A tryptophan on a strand of the target, a cyanobacterial ribosomal-protein-alanine N-acetyltransferase, offered its broad indole ring to a 68-residue minibinder. Every structure and every verdict on binding here came from computation, with no experiment behind it.

Target sequence: MEPSALELRPLAIKDLDSIVQLDQCCLGGFWSRQSYEQELNRPQHTVLVVATLDQVWGCGVSWGIGDELHIVLLMVHPQCRRQGFGGLLLCRLLQLAHQRGDRQWATLEVRASNQSALRLYQQFEFEVVGRRPRYYEHPEEDALILWRNHLNTPAVGVILESQRQAWQNRVSSHGWVLVDLS

Starting binder: MKREFRVRIRYTVISYEGGRPVPREKTEDYELWVTPEELAEFIARRLRGLKYEARQEGNTIYIEVEAQ

Structure prediction before any mutation:
């Protein structure tokens, strides 16, 4: 049986139908096709995918504003969860921001009940610094606010590369041949 | 030193309904465990490019963002 090739790369126009399906599956239709298409034209925004030839299996989105990076979306197809895709996407988003040199910190919000995501973010040294009461609906729930400081230091570059190798190895251990085009 | 701060931000947003301007209000509430320096940076980043007035009562910061 041949190994399955998986690309880690920027979103492309050819992915738009597949990423909308992923959004529907993971988030119930959070962004439209046009929303994803508009991200392609925003130089301070980054959309990374993990994809096979015909299907997007995971997606991470970040927005850069001044010295801040906001992690906007991180979604992985239910059939591919717990294979390292989320960690790989997050790690690469942070690496790209670090390589740019002018993002000092990263921030995000997450449902207070989402323990899996909290554990992942904490592995990347995000810290809970507060909450937004009753921020989410259906069901109503607090958001936790997480920050990662010192994103622009040389030590962080070394740490992120080590994490990148670890997460890449986890993906490969599930039978994927990863091609990094990001 | 990290301290508990509460931040309430009120925005007046002008919405056009049938061609008429209608002011709408939005509110954001934050509970933060941060240093005062980090709080100031958070507020500066959150309200970047906006005109606002702020007042502090104890550990609570009230911010009124001017209509755009």
């Amino acid at each position: 049986m041949e190994p399955s090739a998986l690309e880690l790369r920027p979103l492309a126009i050819k992915d738009l139908d597949s990423i909308v399906q992923l959004d529907q599956c993971c988030l119930g239709g959070f962004w439209s096709r046009q929303s994803y298409e508009q991200e392609l034209n925003r130089p301070q925004h980054t959309v990374l995918v993990v994809a096979t030839l015909d299907q997007v299996w995971g997606c991470g989105v970040s927005w850069g504003i001044g010295d801040e990076l906001h992690i906007v979306l991180l979604m992985v197809h239910p059939q591919c969860r717990r294979q390292g895709f989320g960690g790989l996407l997050l790690c690469r988003l942070l690496q790209l921001a670090h390589q740019r040199g002018d993002r000092q910190w990263a921030t995000l919000e997450v449902r207070a009940s989402n323990q899996s995501a909290l554990r992942l973010y904490q592995q990347f040294e995000f810290e809970v610094v507060g909450r937004r009461p009753r921020y989410y609906e259906h069901p109503e729930e607090d958001a936790l606010i997480l920050w990662r400081n010192h994103l622009n230091t040389p030590a962080v570059g070394v740490i992120l590369e080590s994490q990148r190798q670890a997460w890449q190895n986890r993906v490969s251990s599930h039978g994927w041949v990863l091609v990094d085009l990001s | 030193m990290k301290r508990e701060f509460r931040v309430r931000i009120r925005y007046t947003v002008i919405s056009y309904e049938g061609g008429r301007p209608v002011p709408r209000e939005k509110t954001e509430d934050y509970e933060l465990w941060v240093t005062p320096e980090e709080l100031a940076e958070f507020i500066a980043r959150r309200l970047r490019g906006l005109k606002y007035e702020a007042r502090q009562e104890g550990n609570t910061i009230y911010i009124e963002v001017e209509a755009q």

That tryptophan, Trp147, met the end of the binder's second strand and its first helix. The strand paired with the target's backbone at Val129 and Arg131, while the helix reached toward the target's Ile65, Asp67, Glu68 and Trp105. Each step mutated the parent sequence, the best design so far, which was replaced only when a variant scored above it.

The first step, V34H, changed a strand valine that packed against the target's Trp147. It was predicted to be very harmful. Histidine touched both Trp147 and the target's Val129, but the binder's Arg48 lost its hydrogen bond to the target's Ile65 backbone. A larger, polar ring probably suited this hydrophobic spot poorly.

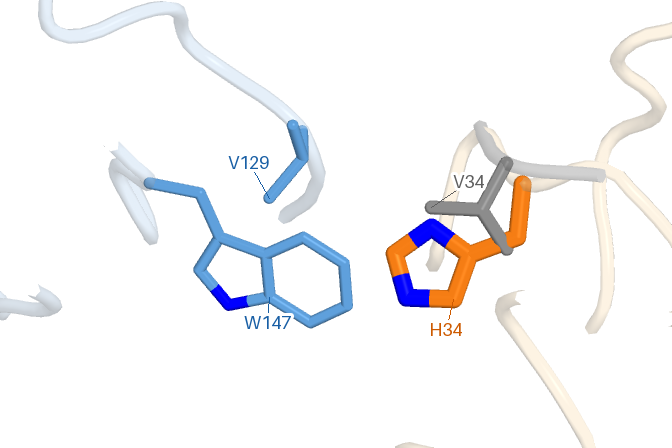
V34H beside the target's Val129 and Trp147, with the old side chain gray, the new one orange and target residues blue. Here and below, any dashes link polar atoms that lie close in one sampled model; the discussion ignores those that don't recur across predictions.

W33F altered the neighboring tryptophan, whose backbone hydrogen-bonded to the target's Val129. The predicted effect was neutral. Phenylalanine kept that bond, as expected of a contact made by the main chain.

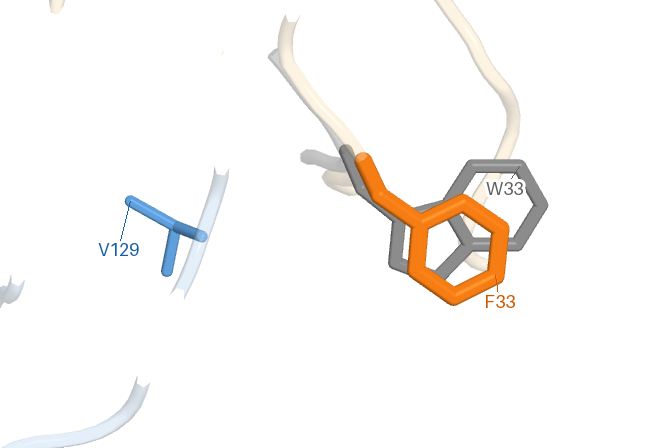
W33F near the target's Val129.

E38D and F42R together replaced two helix residues that lay on the target's Trp147. The pair scored far below the parent sequence. Asp38 only grazed the ring, while Arg42 stayed against it and formed a salt bridge with the target's Glu68. Poorer nonpolar cover for the indole was a plausible cause, though neither mutation could be blamed alone.

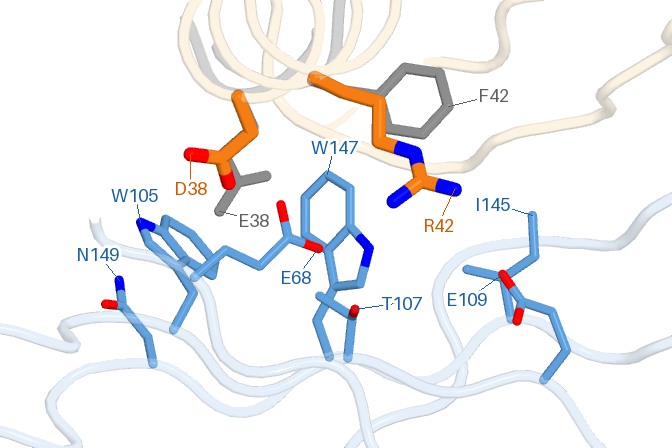
E38D and F42R with target residues including Glu68, Trp105 and Trp147.

R45L removed a helix arginine that formed a salt bridge with the target's Asp67 and rested on its Glu68 and Trp105. The predicted effect was strongly negative. Leucine kept the packing but lost the bridge, suggesting that this acidic patch needed a charged partner.

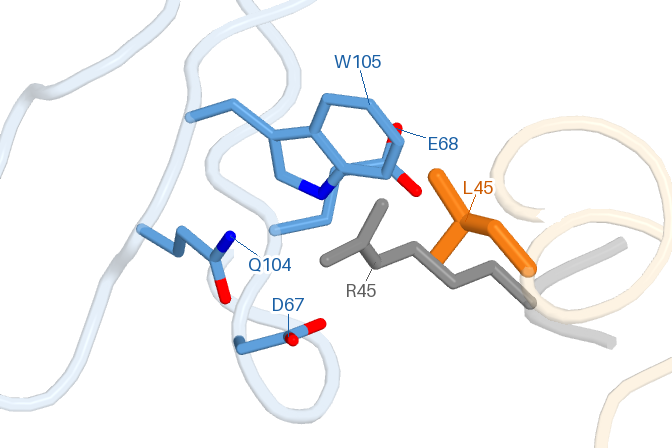
R45L beside the target's Asp67, Glu68 and Trp105.

E31D shortened a strand glutamate that held the target's Arg131 by a backbone hydrogen bond and a salt bridge, and packed on both Arg131 and Pro133. It was predicted to be harmless, though no gain. Aspartate preserved all these contacts, so the extra length seemed dispensable.

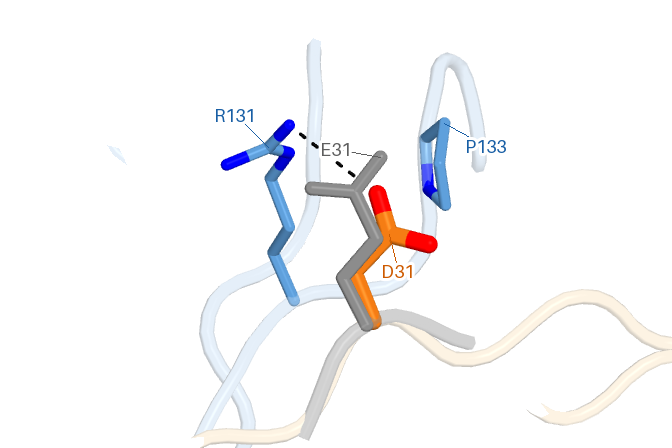
E31D with the target's Arg131 and Pro133.

E31M put an uncharged residue in place of that same partner of Arg131. It scored about level with the parent sequence. Methionine gave up the salt bridge but retained the backbone bond and the packing, which implied that the charge was optional too.

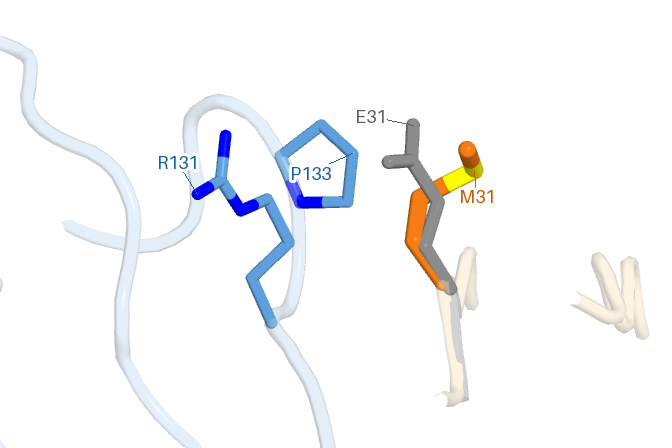
E31M with the target's Arg131 and Pro133.

E38R reversed the charge of the helix glutamate lying on the target's Trp147. This was predicted to be harmful. Arginine still packed there and added a hydrogen bond to the target's Asn149, but the binder's Arg48 let go of the Ile65 backbone. The helix may have shifted to accommodate the longer side chain.

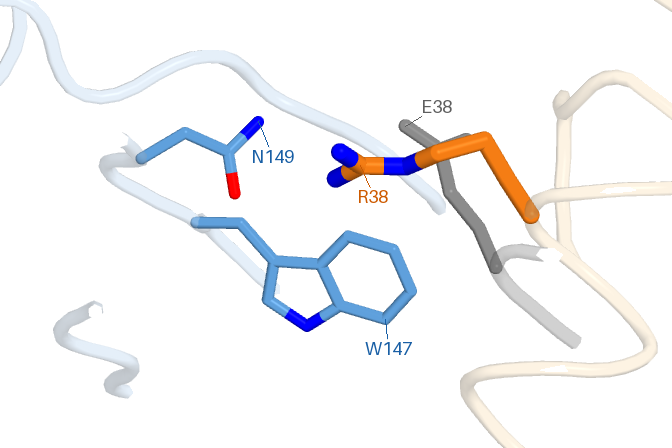
E38R near the target's Trp147 and Asn149.

The next step combined E28M and E31T, replacing the strand glutamates that formed salt bridges with the target's Arg132 and Arg131, respectively. The variant scored below the parent sequence. Both bridges vanished, Met28 scarcely reached Arg132, and Thr31 kept its backbone bond but lost the target's Pro133. Since position 31 had tolerated losing its charge, the likelier costs were the mutation at 28 or threonine's reduced packing.

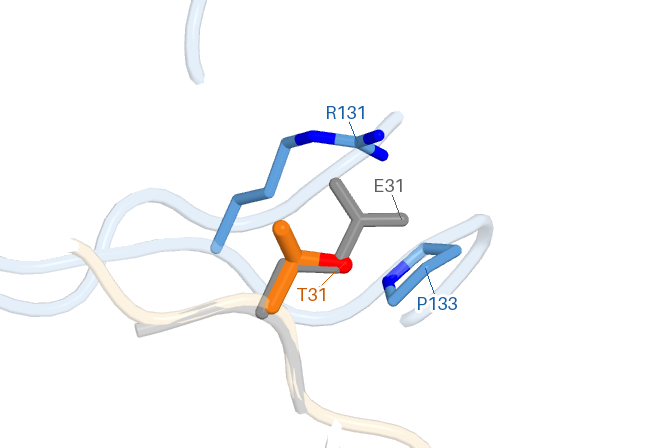
E31T with the target's Arg131 and Pro133.

R45H revisited the arginine that contacted the target's Asp67, Glu68 and Trp105. Its predicted effect was negative. Histidine hydrogen-bonded to Asp67 and stayed on Trp105, but no longer packed on Glu68. It cost less than leucine had, perhaps because a hydrogen bond partly replaced the salt bridge.

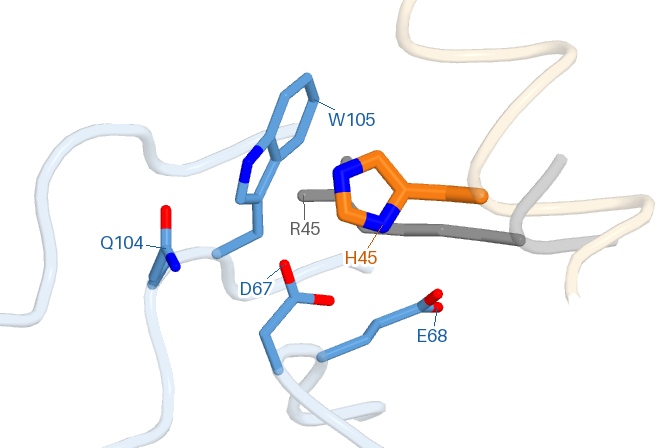
R45H beside the target's Asp67, Glu68 and Trp105.

E41S and E53H changed two helix glutamates with no stable contact to the target. Together they were predicted to be helpful, and the variant became the parent sequence. Ser41 merely brushed the target's Trp105, and His53 made no lasting contact. Elsewhere, the binder's Arg45 switched its salt bridge from Asp67 to Glu68, and its Val34 gained the target's Val129. Removing negative charge near an acidic patch may have helped, but the contacts gave no clear explanation.

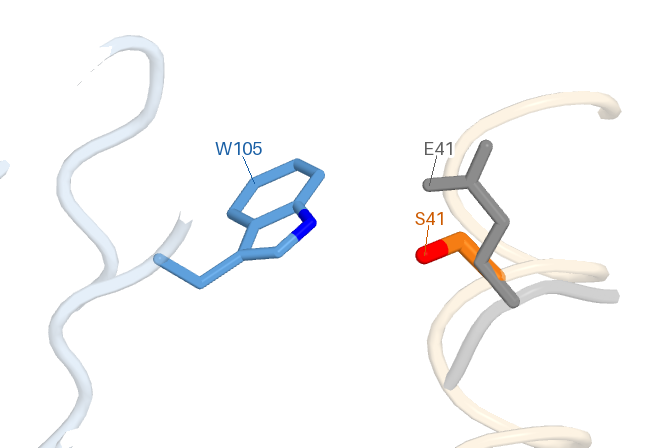
E41S near the target's Trp105.

G49R gave a long side chain to a helix glycine that had no regular contact with the target. It scored above the parent sequence and was carried forward. Arg49 packed on the target's Ile65 and His70, hydrogen-bonded to His70 and formed a salt bridge with Glu68. The binder's Tyr52 also engaged the target's His45 and Ile65, and its His53 reached Trp63. Anchoring more of the helix apparently outweighed the loss of two salt bridges, from the binder's Lys2 and Glu28 to the target's Glu127 and Arg132.

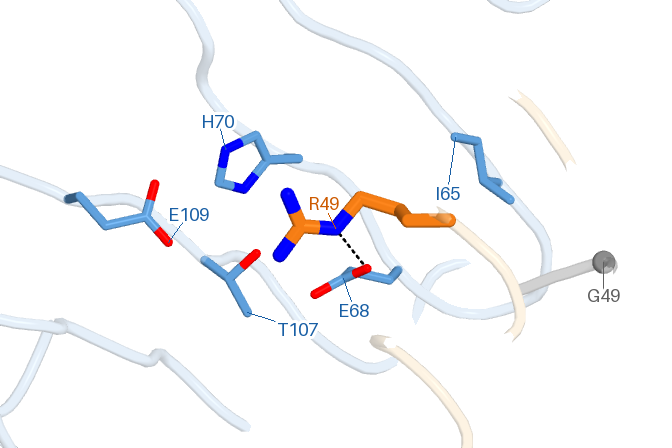
G49R with target residues including Ile65, Glu68 and His70, the old binder overlaid on the new pose.

E28M was then paired with R48K. In the binder, Glu28 had packed on the target's Arg132, while Arg48 lay on Ile65 and formed a salt bridge with Asp67. The predicted effect was sharply negative. Met28 hardly met Arg132, Lys48 only skimmed the target's Gly66, and neighboring Arg49 lost its packing and salt bridge. Lysine's shorter reach may have loosened the helix, although E28M could have shared the blame.

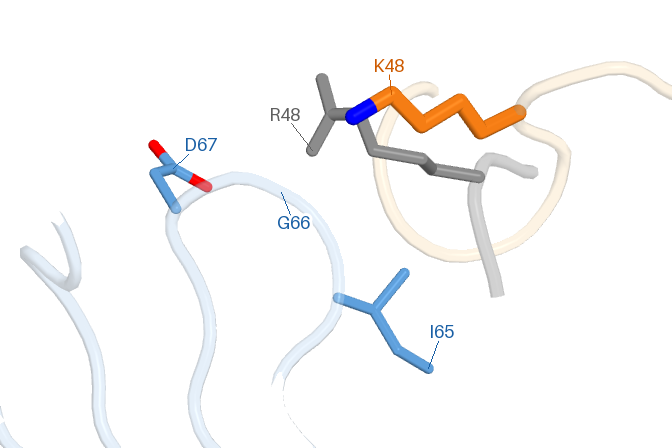
R48K beside the target's Ile65, Gly66 and Asp67.

Y30L and A67V replaced a strand tyrosine packed on the target's Arg132 and Ile145, and a third-strand alanine with no persistent target contact. They were predicted to be very harmful. Leu30 kept both partners and Val67 found none, yet the binder's Arg48, Arg49 and Tyr52 each lost a contact. The smaller side chain at 30 might have altered how the whole binder sat.

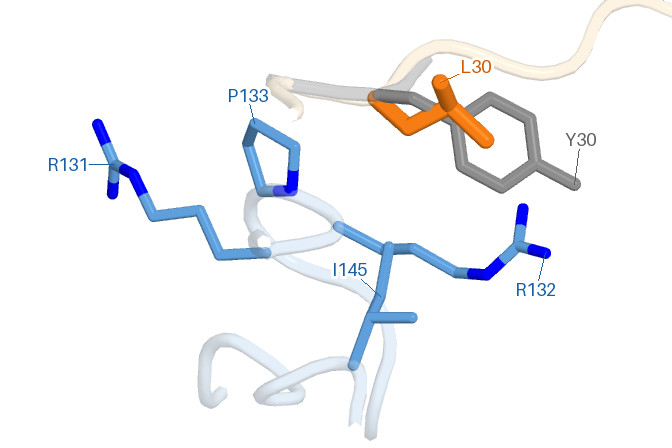
Y30L with target residues including Arg132 and Ile145.

Y30L was also combined with T60D, exchanging the same tyrosine on Arg132 and Ile145 along with a loop threonine that had no steady partner on the target. This variant scored far below the parent sequence. Leu30 again kept its partners and Asp60 gained none, while the binder's Arg48 left Ile65 and its Tyr52 lost the hydrogen bond to His45. The repeated pattern pointed to the missing aromatic ring, though Y30L was never tested alone.

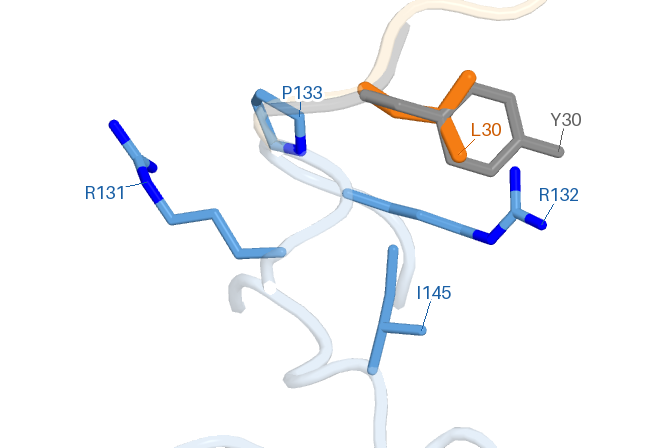
Y30L with the target's Arg131, Arg132, Pro133 and Ile145.

Q56E added a charge at a loop glutamine that made no sustained contact with the target. The predicted effect was negligible, and the parent sequence stayed. Glu56 likewise found no partner, which probably explained the tolerance, although the binder's His53 slipped off the target's Ile65.

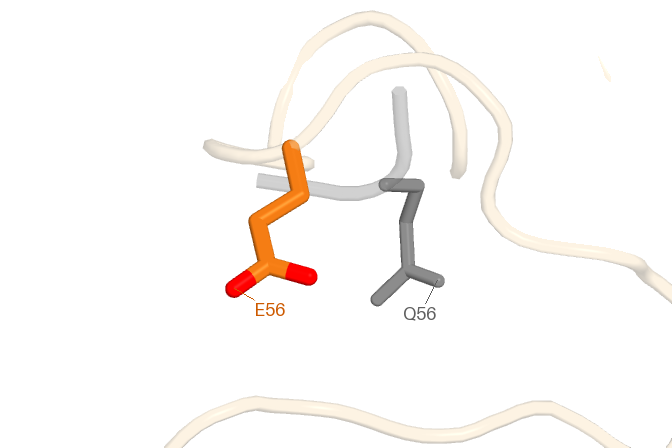
Q56E with the old binder overlaid on the new pose and no target residue near enough to draw.

The best design carried E41S, G49R and E53H. It scored far above the start, and its interface was predicted with confidence.

Final binder: MKREFRVRIRYTVISYEGGRPVPREKTEDYELWVTPEELASFIARRLRRLKYHARQEGNTIYIEVEAQ

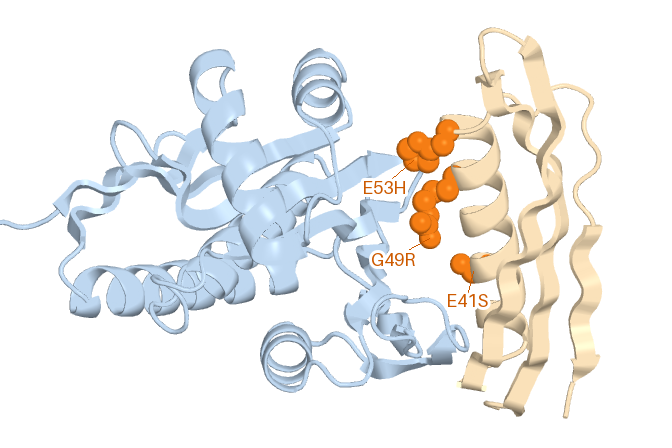
The final complex, with the target pale blue, the binder pale orange and the side chains changed from the start as orange spheres.

The predictions favored a binder strand paired with the target's Val129 and Arg131 through positions 33 and 31, where some side-chain variation was tolerated. They favored Val34, Glu38 and Phe42 around the target's Trp147 and, less certainly, Tyr30 and Glu28 against its Arg132. Along the helix, they preferred arginines at 45, 48 and 49 facing the target's Asp67 and Glu68, with Tyr52 and His53 extending the contact over its His45, Trp63 and Ile65. The changes to avoid were a bulky polar residue at 34, arginine at 38 and loss of the charge at 45, and probably also shrinking Tyr30, shortening Arg48 or giving up Phe42.